# Reading a Binder Interface on a Fibronectin Type-III Domain

The most distinctive residue of this site was a tyrosine on a strand of the target, a fibronectin type-III domain-containing protein from *Xiphophorus maculatus*. Its ring offered a flat greasy face and its hydroxyl a polar handle, so a binder could use both. The binder was a 92-residue helical minibinder. Structures and outcomes alike were computed, not measured in any experiment.

Target sequence: GVKQVVTNLSVFNVTTSSLFVYWTKPKGNSSFYRVHWKGGRINDQINVSETSLTISNLTAGEQYTITVSAVAADKLTEGKSETVVIYTSK

Starting binder sequence: GDEEAERAFRRSAERPPEEPSPRSLALMARGGHSLLSRARDPEELEEIARQAARLQGYIYDHFDDRSADRVNELWIEAARRNSRRLERRRRQ

That tyrosine was Y22 of the target. In the starting model, binder residues A53 and I76 packed against it, while Q56 and N72 hydrogen-bonded to it. Nearby, the target's F12 and F20 extended the greasy surface, T54 and S10 offered polar groups, and K27 and E50 carried opposite charges. Binder helices 3 and 4 supplied the contacts. Each design below was compared with the parent, the best design so far.

## 1. Y60Q/I76V

With Y60Q/I76V introduced, the predicted affinity of the binder for the target held steady, and the parent was kept. On helix 3, Y60 had packed on the target's T24; Q60 still did, and its backbone added a hydrogen bond to K27. On helix 4, V76 kept Y22 but lost N8. Q56 also lost its bonds to the backbone of W23 and K25, so gains and losses may have roughly cancelled.

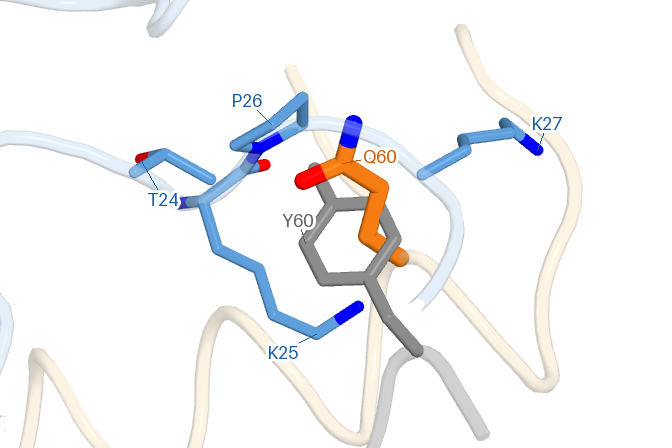
Y60Q near the target's T24, K25, P26 and K27, with the old side chain in gray, the new one in orange and the target's residues in blue. Throughout, dashed lines are the polar contacts of just the one model drawn; some don't hold up in repeat predictions, and the text doesn't count them.

## 2. A52I/R80H

Note on A52I/R80H: predicted binding went down, and the parent was kept. A52, on helix 3, had hardly met the target's Y22, whereas I52 packed on it. On helix 4, H80 still packed on and hydrogen-bonded to S10, as R80 had. The listed contacts therefore did not explain the loss, and the pair could not be separated.

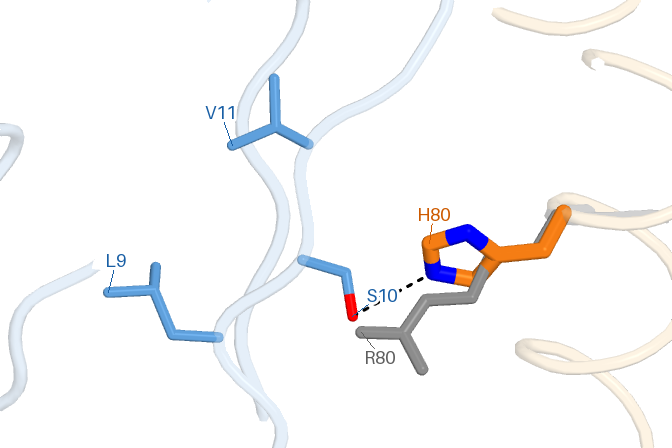
R80H beside the target's L9, S10 and V11.

## 3. E46Y/R50M

Given E46Y/R50M, the model would expect binding that was greatly diminished, so the parent stayed. Both residues sat on helix 3, where E46 and R50 each packed on the target's F20 and hydrogen-bonded to T54. The model found no dependable placement for the new pair, so no new contacts could be read. One likely factor was the removal of two charged side chains that had served T54.

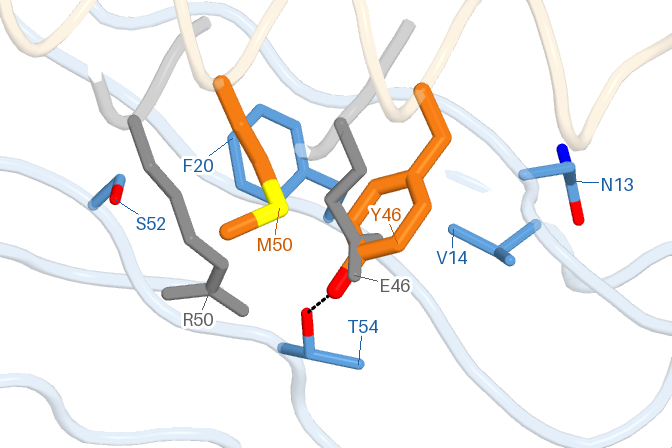
E46Y and R50M around the target's N13, V14, F20, S52 and T54.

## 4. A53Y/E87M

In this model, A53Y/E87M appeared to leave the binder worse at binding the target, and the parent was kept. The small A53 of helix 3 had packed on the target's Y22. Y53 instead packed on E50 and T51 and hydrogen-bonded to the backbone of S49. On helix 4, M87 gained packing on N13, where E87 had made little contact. The bulk of tyrosine probably pushed residue 53 away from Y22, though either mutation could have contributed.

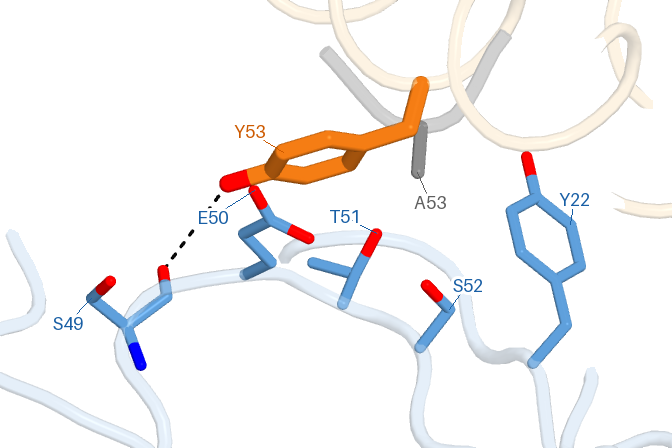
A53Y near the target's Y22, S49, E50, T51 and S52.

## 5. L45Q/D69Y

Scored L45Q/D69Y. Verdict: a large predicted loss, with the parent unchanged. L45, on helix 3, had packed on the target's F12; Q45 hardly touched it. On helix 4, D69 had no steady partner, and Y69 gained packing on T24. S83 also lost its packing on F12. Polar glutamine was probably a poor replacement for leucine beside a phenylalanine, but the damage could not be assigned to it alone.

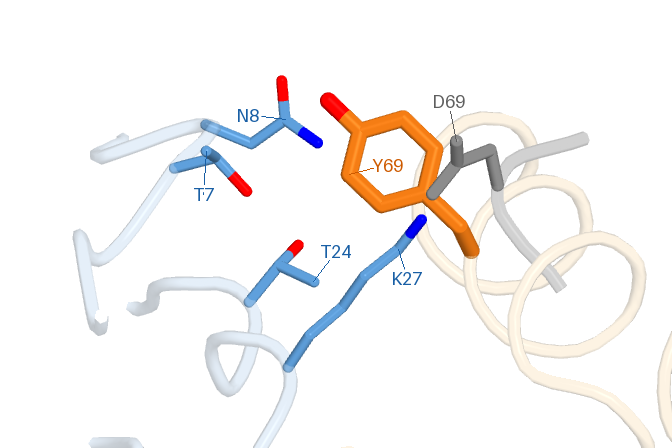
D69Y beside the target's T7, N8, T24 and K27.

## 6. A53L/N72Y

With A53L/N72Y introduced, the predicted affinity of the binder for the target fell steeply, and the parent was retained. A53 on helix 3 had packed on the target's Y22; N72 on helix 4 had hydrogen-bonded to Y22 and packed on T24. The model could not settle where the new side chains went. Both mutations added bulk around Y22, so crowding was a reasonable suspicion, without showing which was responsible.

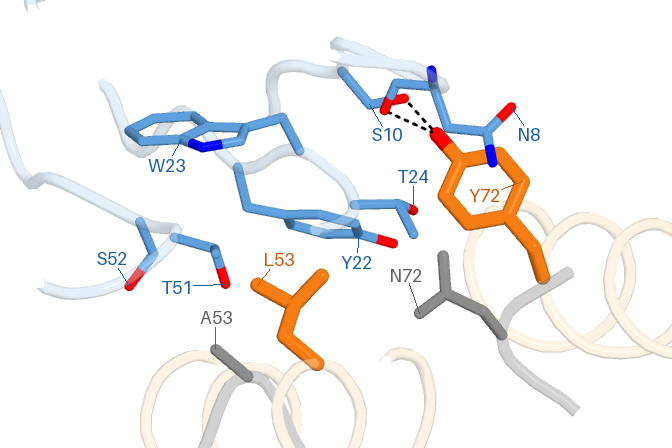
N72Y and A53L among the target's N8, S10, Y22, W23, T24, T51 and S52.

## 7. E46K/R50M

Note on E46K/R50M: predicted binding went down, and the parent was kept. On helix 3, K46 packed on the target's F12, V14 and F20, more residues than E46 had, while M50 kept packing on F20. Both hydrogen bonds to T54 disappeared, as did P42's backbone bond to N13 and two of Q56's bonds. The extra packing apparently did not repay the lost polar contacts.

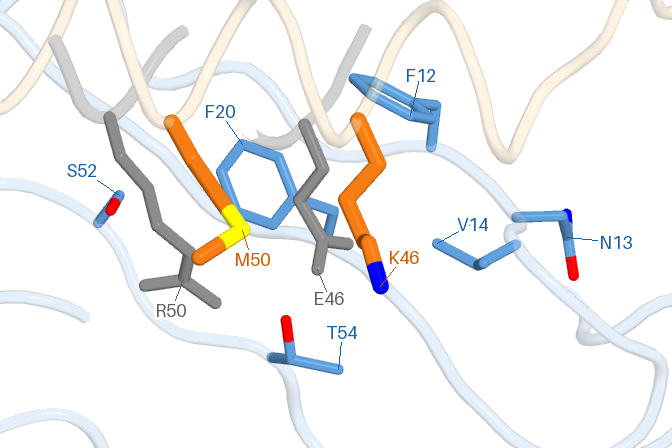
E46K and R50M near the target's F12, N13, V14, F20, S52 and T54.

## 8. D65E/S83D

Given D65E/S83D, the model would expect binding that was improved, so this design became the new parent. Both residues sat on helix 4. E65 kept the packing and salt bridge that D65 had made with the target's K27. D83, like S83, packed on F12 and hydrogen-bonded to the backbone of N13. Elsewhere, R80 gained F12 and Q56 gained T51, while L45 and A49 lost F12 and P42 lost N13. These exchanges did not clearly explain the gain.

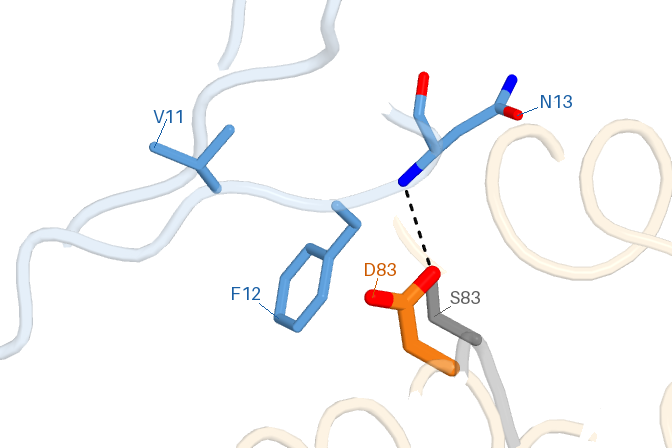
S83D beside the target's V11, F12 and N13.

## 9. N72A/I76V

In this model, N72A/I76V appeared to leave the binder better at binding the target, and it became the parent. On helix 4, N72 had hydrogen-bonded to the target's Y22 and T24; A72 only packed on T24. V76 kept I76's packing on N8 and Y22. A49 gained Y22, and R80 gained a bond to the backbone of L9, although Q56 lost several contacts. Trimming two side chains may have allowed a closer fit around Y22.

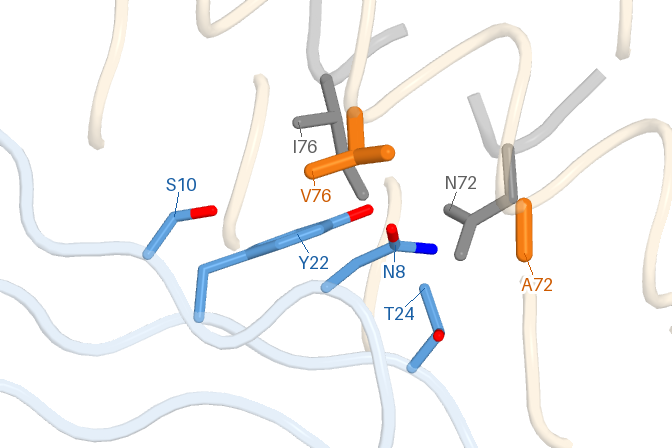
I76V and N72A around the target's N8, S10, Y22 and T24.

## 10. A53V/R80M

Scored A53V/R80M. Verdict: a large predicted loss, and the parent remained. A53 on helix 3 had packed on the target's Y22 and T51. R80 on helix 4 had packed on N8 and F12 and hydrogen-bonded to S10 and the backbone of L9. The mutated pair had no reliable modelled position. Methionine's side chain could not replace arginine's hydrogen bonds, a plausible part of the loss, but valine's share was unknown.

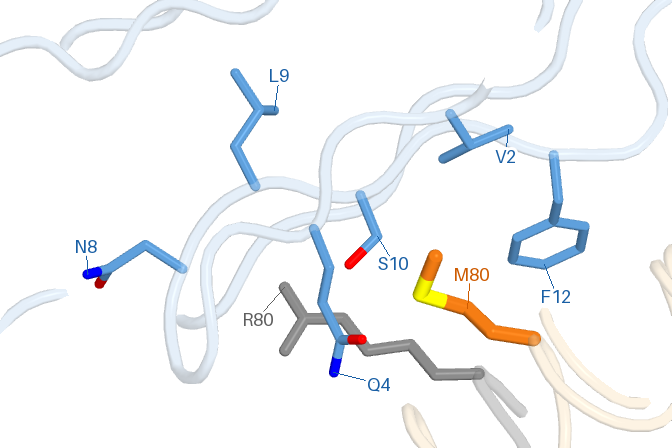
R80M near the target's V2, Q4, N8, L9, S10 and F12.

## 11. A53L/A72W

With A53L/A72W introduced, the predicted affinity of the binder for the target fell sharply, so the parent stayed. A53, on helix 3, had packed on the target's Y22 and T51, and A72, on helix 4, on T24. No trustworthy arrangement emerged for L53 or W72. Tryptophan was far larger than alanine and may have crowded the site, but the two mutations were not tested apart.

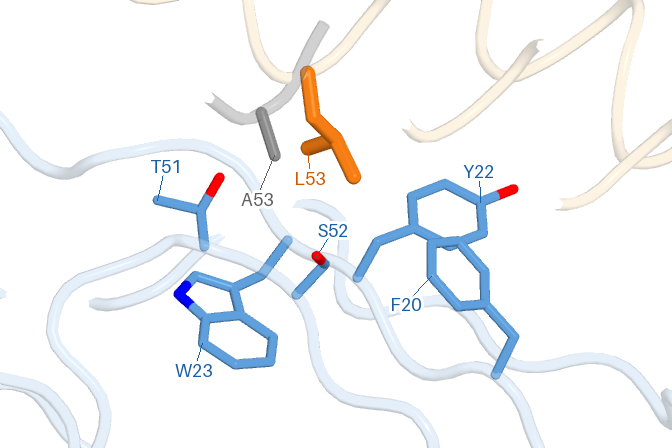
A53L beside the target's F20, Y22, W23, T51 and S52.

## 12. E46D/E65S

Note on E46D/E65S: predicted binding went down by a large margin, and the parent was kept. E46 on helix 3 had packed on the target's F20 and hydrogen-bonded to N13 and T54; E65 on helix 4 had packed on K27. The new contacts were too uncertain to interpret. D46 kept the negative charge on a shorter side chain, while S65 removed a charge near K27. Either change could have hurt.

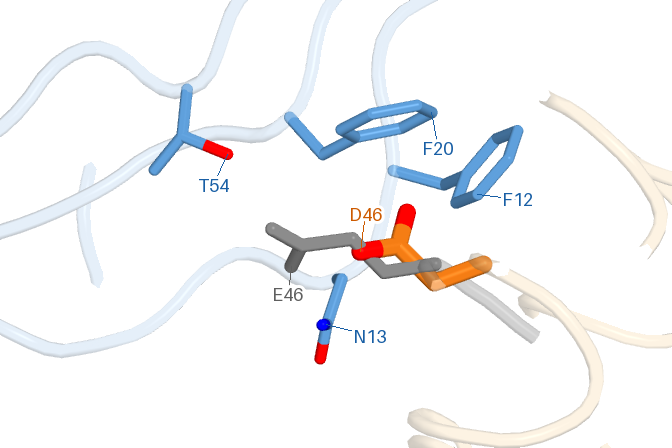
E46D near the target's F12, N13, F20 and T54.

## 13. A53L/Y60Q

Given A53L/Y60Q, the model would expect binding that was improved, and this design became the parent. Both residues sat on helix 3. L53 still packed on the target's Y22, though not on T51. Y60 had only packed on K25, whereas Q60 also hydrogen-bonded to K25's side chain and backbone. R50 gained a bond to S52, while A49, R54 and A72 each lost a contact. Q60's polar group probably helped at K25, but L53 may have shared the credit.

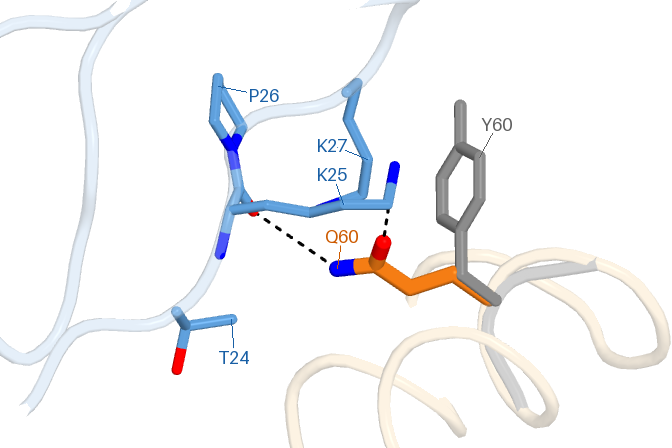
Y60Q near the target's T24, K25, P26 and K27, with the old binder laid onto the new pose.

## 14. L53A/R80I

In this model, L53A/R80I appeared to leave the binder worse at binding the target, and the parent was kept. A53 packed on the target's Y22, just as L53 had on helix 3. On helix 4, I80 kept R80's packing on F12 but lost the hydrogen bonds to S10 and the backbone of L9. Isoleucine's side chain had no polar group to replace them, a likely contributor. New packing by L45 and A49 on F12 did not compensate.

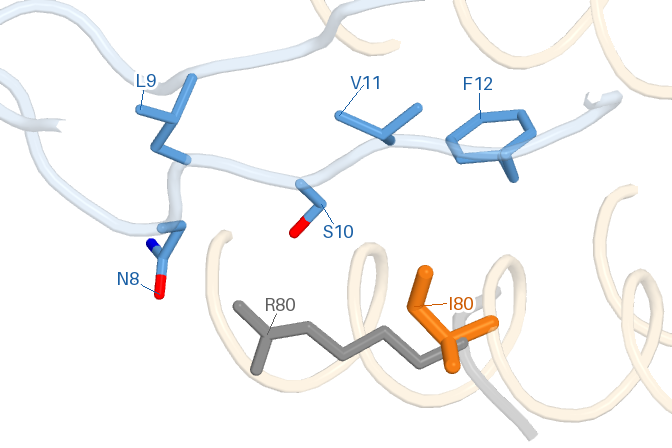
R80I beside the target's N8, L9, S10, V11 and F12.

## 15. E46Q/L53I

Scored E46Q/L53I. Verdict: a large predicted loss, leaving the parent in place. On helix 3, E46 had packed on the target's F20 and hydrogen-bonded to N13, and L53 had packed on Y22. The model gave no firm position for either replacement. Q46 was close to glutamate in size but uncharged, so the missing charge may have mattered; I53's changed shape was an equally open possibility.

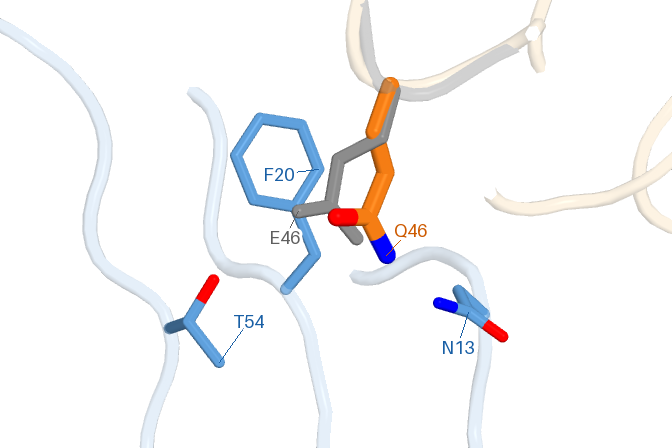
E46Q near the target's N13, F20 and T54, with the variant laid onto the earlier design's pose.

## 16. E46N/G57Q

With E46N/G57Q introduced, the predicted affinity of the binder for the target fell heavily, and the parent was retained. E46 had held the target's N13 and F20 from helix 3. G57, on the same helix, had made only slight contact with K25. The modelled interface was too unsure to show what replaced these contacts. N46 was shorter and uncharged, while Q57 added a side chain where there had been none; both were possible causes.

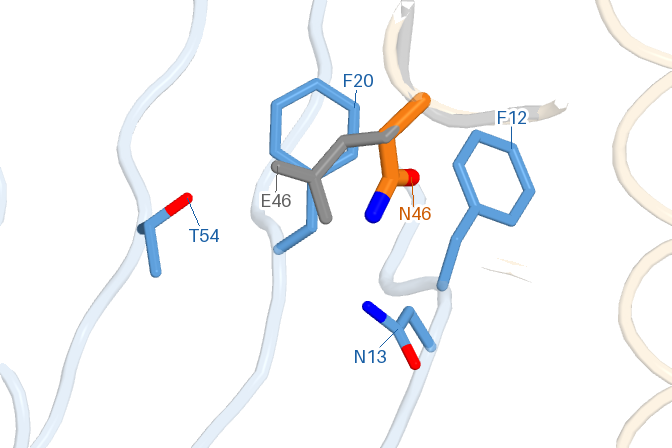
E46N near the target's F12, N13, F20 and T54, with the variant laid onto the earlier design's pose.

## 17. E46R/E73D

Note on E46R/E73D: predicted binding went down markedly, and the parent was kept. R46 reversed the charge of the helix 3 residue that had bonded to the target's N13 and packed on F20. On helix 4, E73 had only grazed N8, and D73 kept its charge. Because the new pose was unreliable, the contacts could not settle the cause, though the charge reversal was the more drastic change.

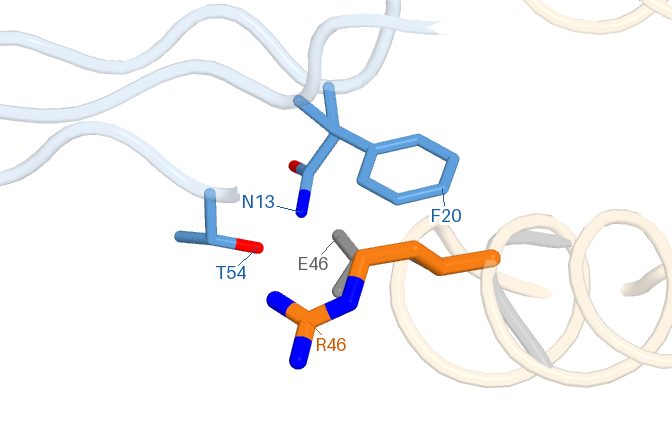
E46R beside the target's N13, F20 and T54, with the variant laid onto the earlier design's pose.

## 18. L53R/R80Q

Given L53R/R80Q, the model would expect binding that was severely diminished, so the parent stayed. L53 on helix 3 had packed on the target's Y22; R80 on helix 4 had packed on F12 and bonded to S10 and the L9 backbone. Neither new side chain could be placed with confidence. R53 put a charge where a greasy side chain had met an aromatic ring, and Q80 was shorter and uncharged. Both changes were plausible causes.

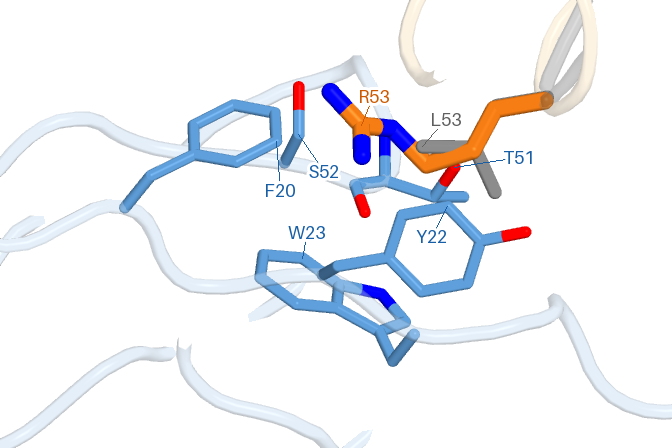
L53R near the target's F20, Y22, W23, T51 and S52, with the variant laid onto the earlier design's pose.

## 19. L53E/R80E

In this model, L53E/R80E appeared to leave the binder far worse at binding the target, and the parent was unchanged. The same two positions, facing the target's Y22 on one helix and F12, S10 and L9 on the other, both became negative. No dependable contacts were modelled afterward. E53 replaced a greasy side chain with a charged one, and E80 reversed arginine's charge; their separate effects remained unknown.

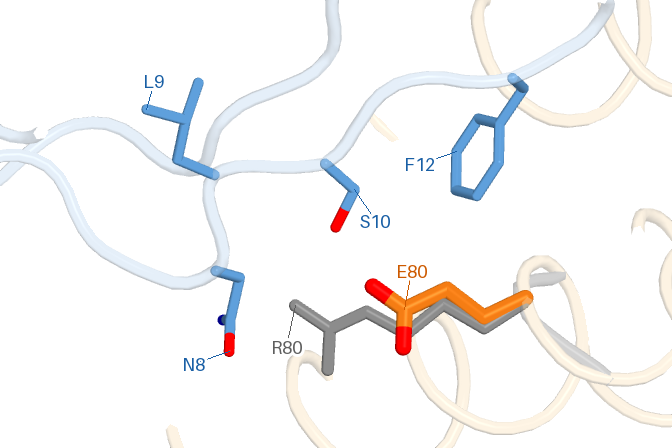
R80E beside the target's N8, L9, S10 and F12, with the variant laid onto the earlier design's pose.

## The best design and what this target wanted

The best design was the one from section 13, carrying D65E, S83D, N72A, I76V, A53L and Y60Q. It was predicted to bind far better than the start.

Final binder sequence: GDEEAERAFRRSAERPPEEPSPRSLALMARGGHSLLSRARDPEELEEIARQALRLQGYIQDHFDERSADRVAELWVEAARRNDRRLERRRRQ

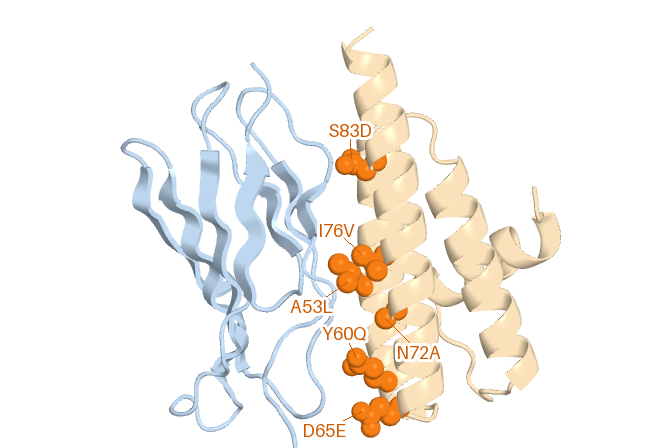
The whole final complex, with the target in pale blue, the binder in pale orange and the side chains that differ from the start as orange spheres.

At position 46, the predictions favored glutamate, which packed on the target's F20 and bonded to N13. Tyrosine, lysine, aspartate, glutamine, asparagine and arginine all accompanied losses, although always with a second mutation. Arginine at 50 served F20, S52 and T54 in the final model, and both designs with methionine there fared worse.

Around Y22, the predictions favored leucine at 53, alanine at 72 and valine at 76. Context mattered: leucine at 53 accompanied large losses when 72 became tyrosine or tryptophan, but a gain alongside Y60Q. Bulky aromatics at 72 were therefore best avoided, as were charged residues at 53, with the caution that none was tested alone.

At position 80, arginine combined packing on F12 with bonds to S10 and the L9 backbone. Histidine, methionine, isoleucine, glutamine and glutamate all came with losses, again in pairs. Aspartate at 83 supported the same edge through F12 and the N13 backbone.

Near the lysines, the predictions favored glutamine at 60 for K25 and acidic residues at 65 and 69 for K27. Overall, this target appeared to want compact greasy side chains against Y22, flanked by well-placed polar and charged ones. Extra bulk or extra packing alone was not a dependable route to a better prediction.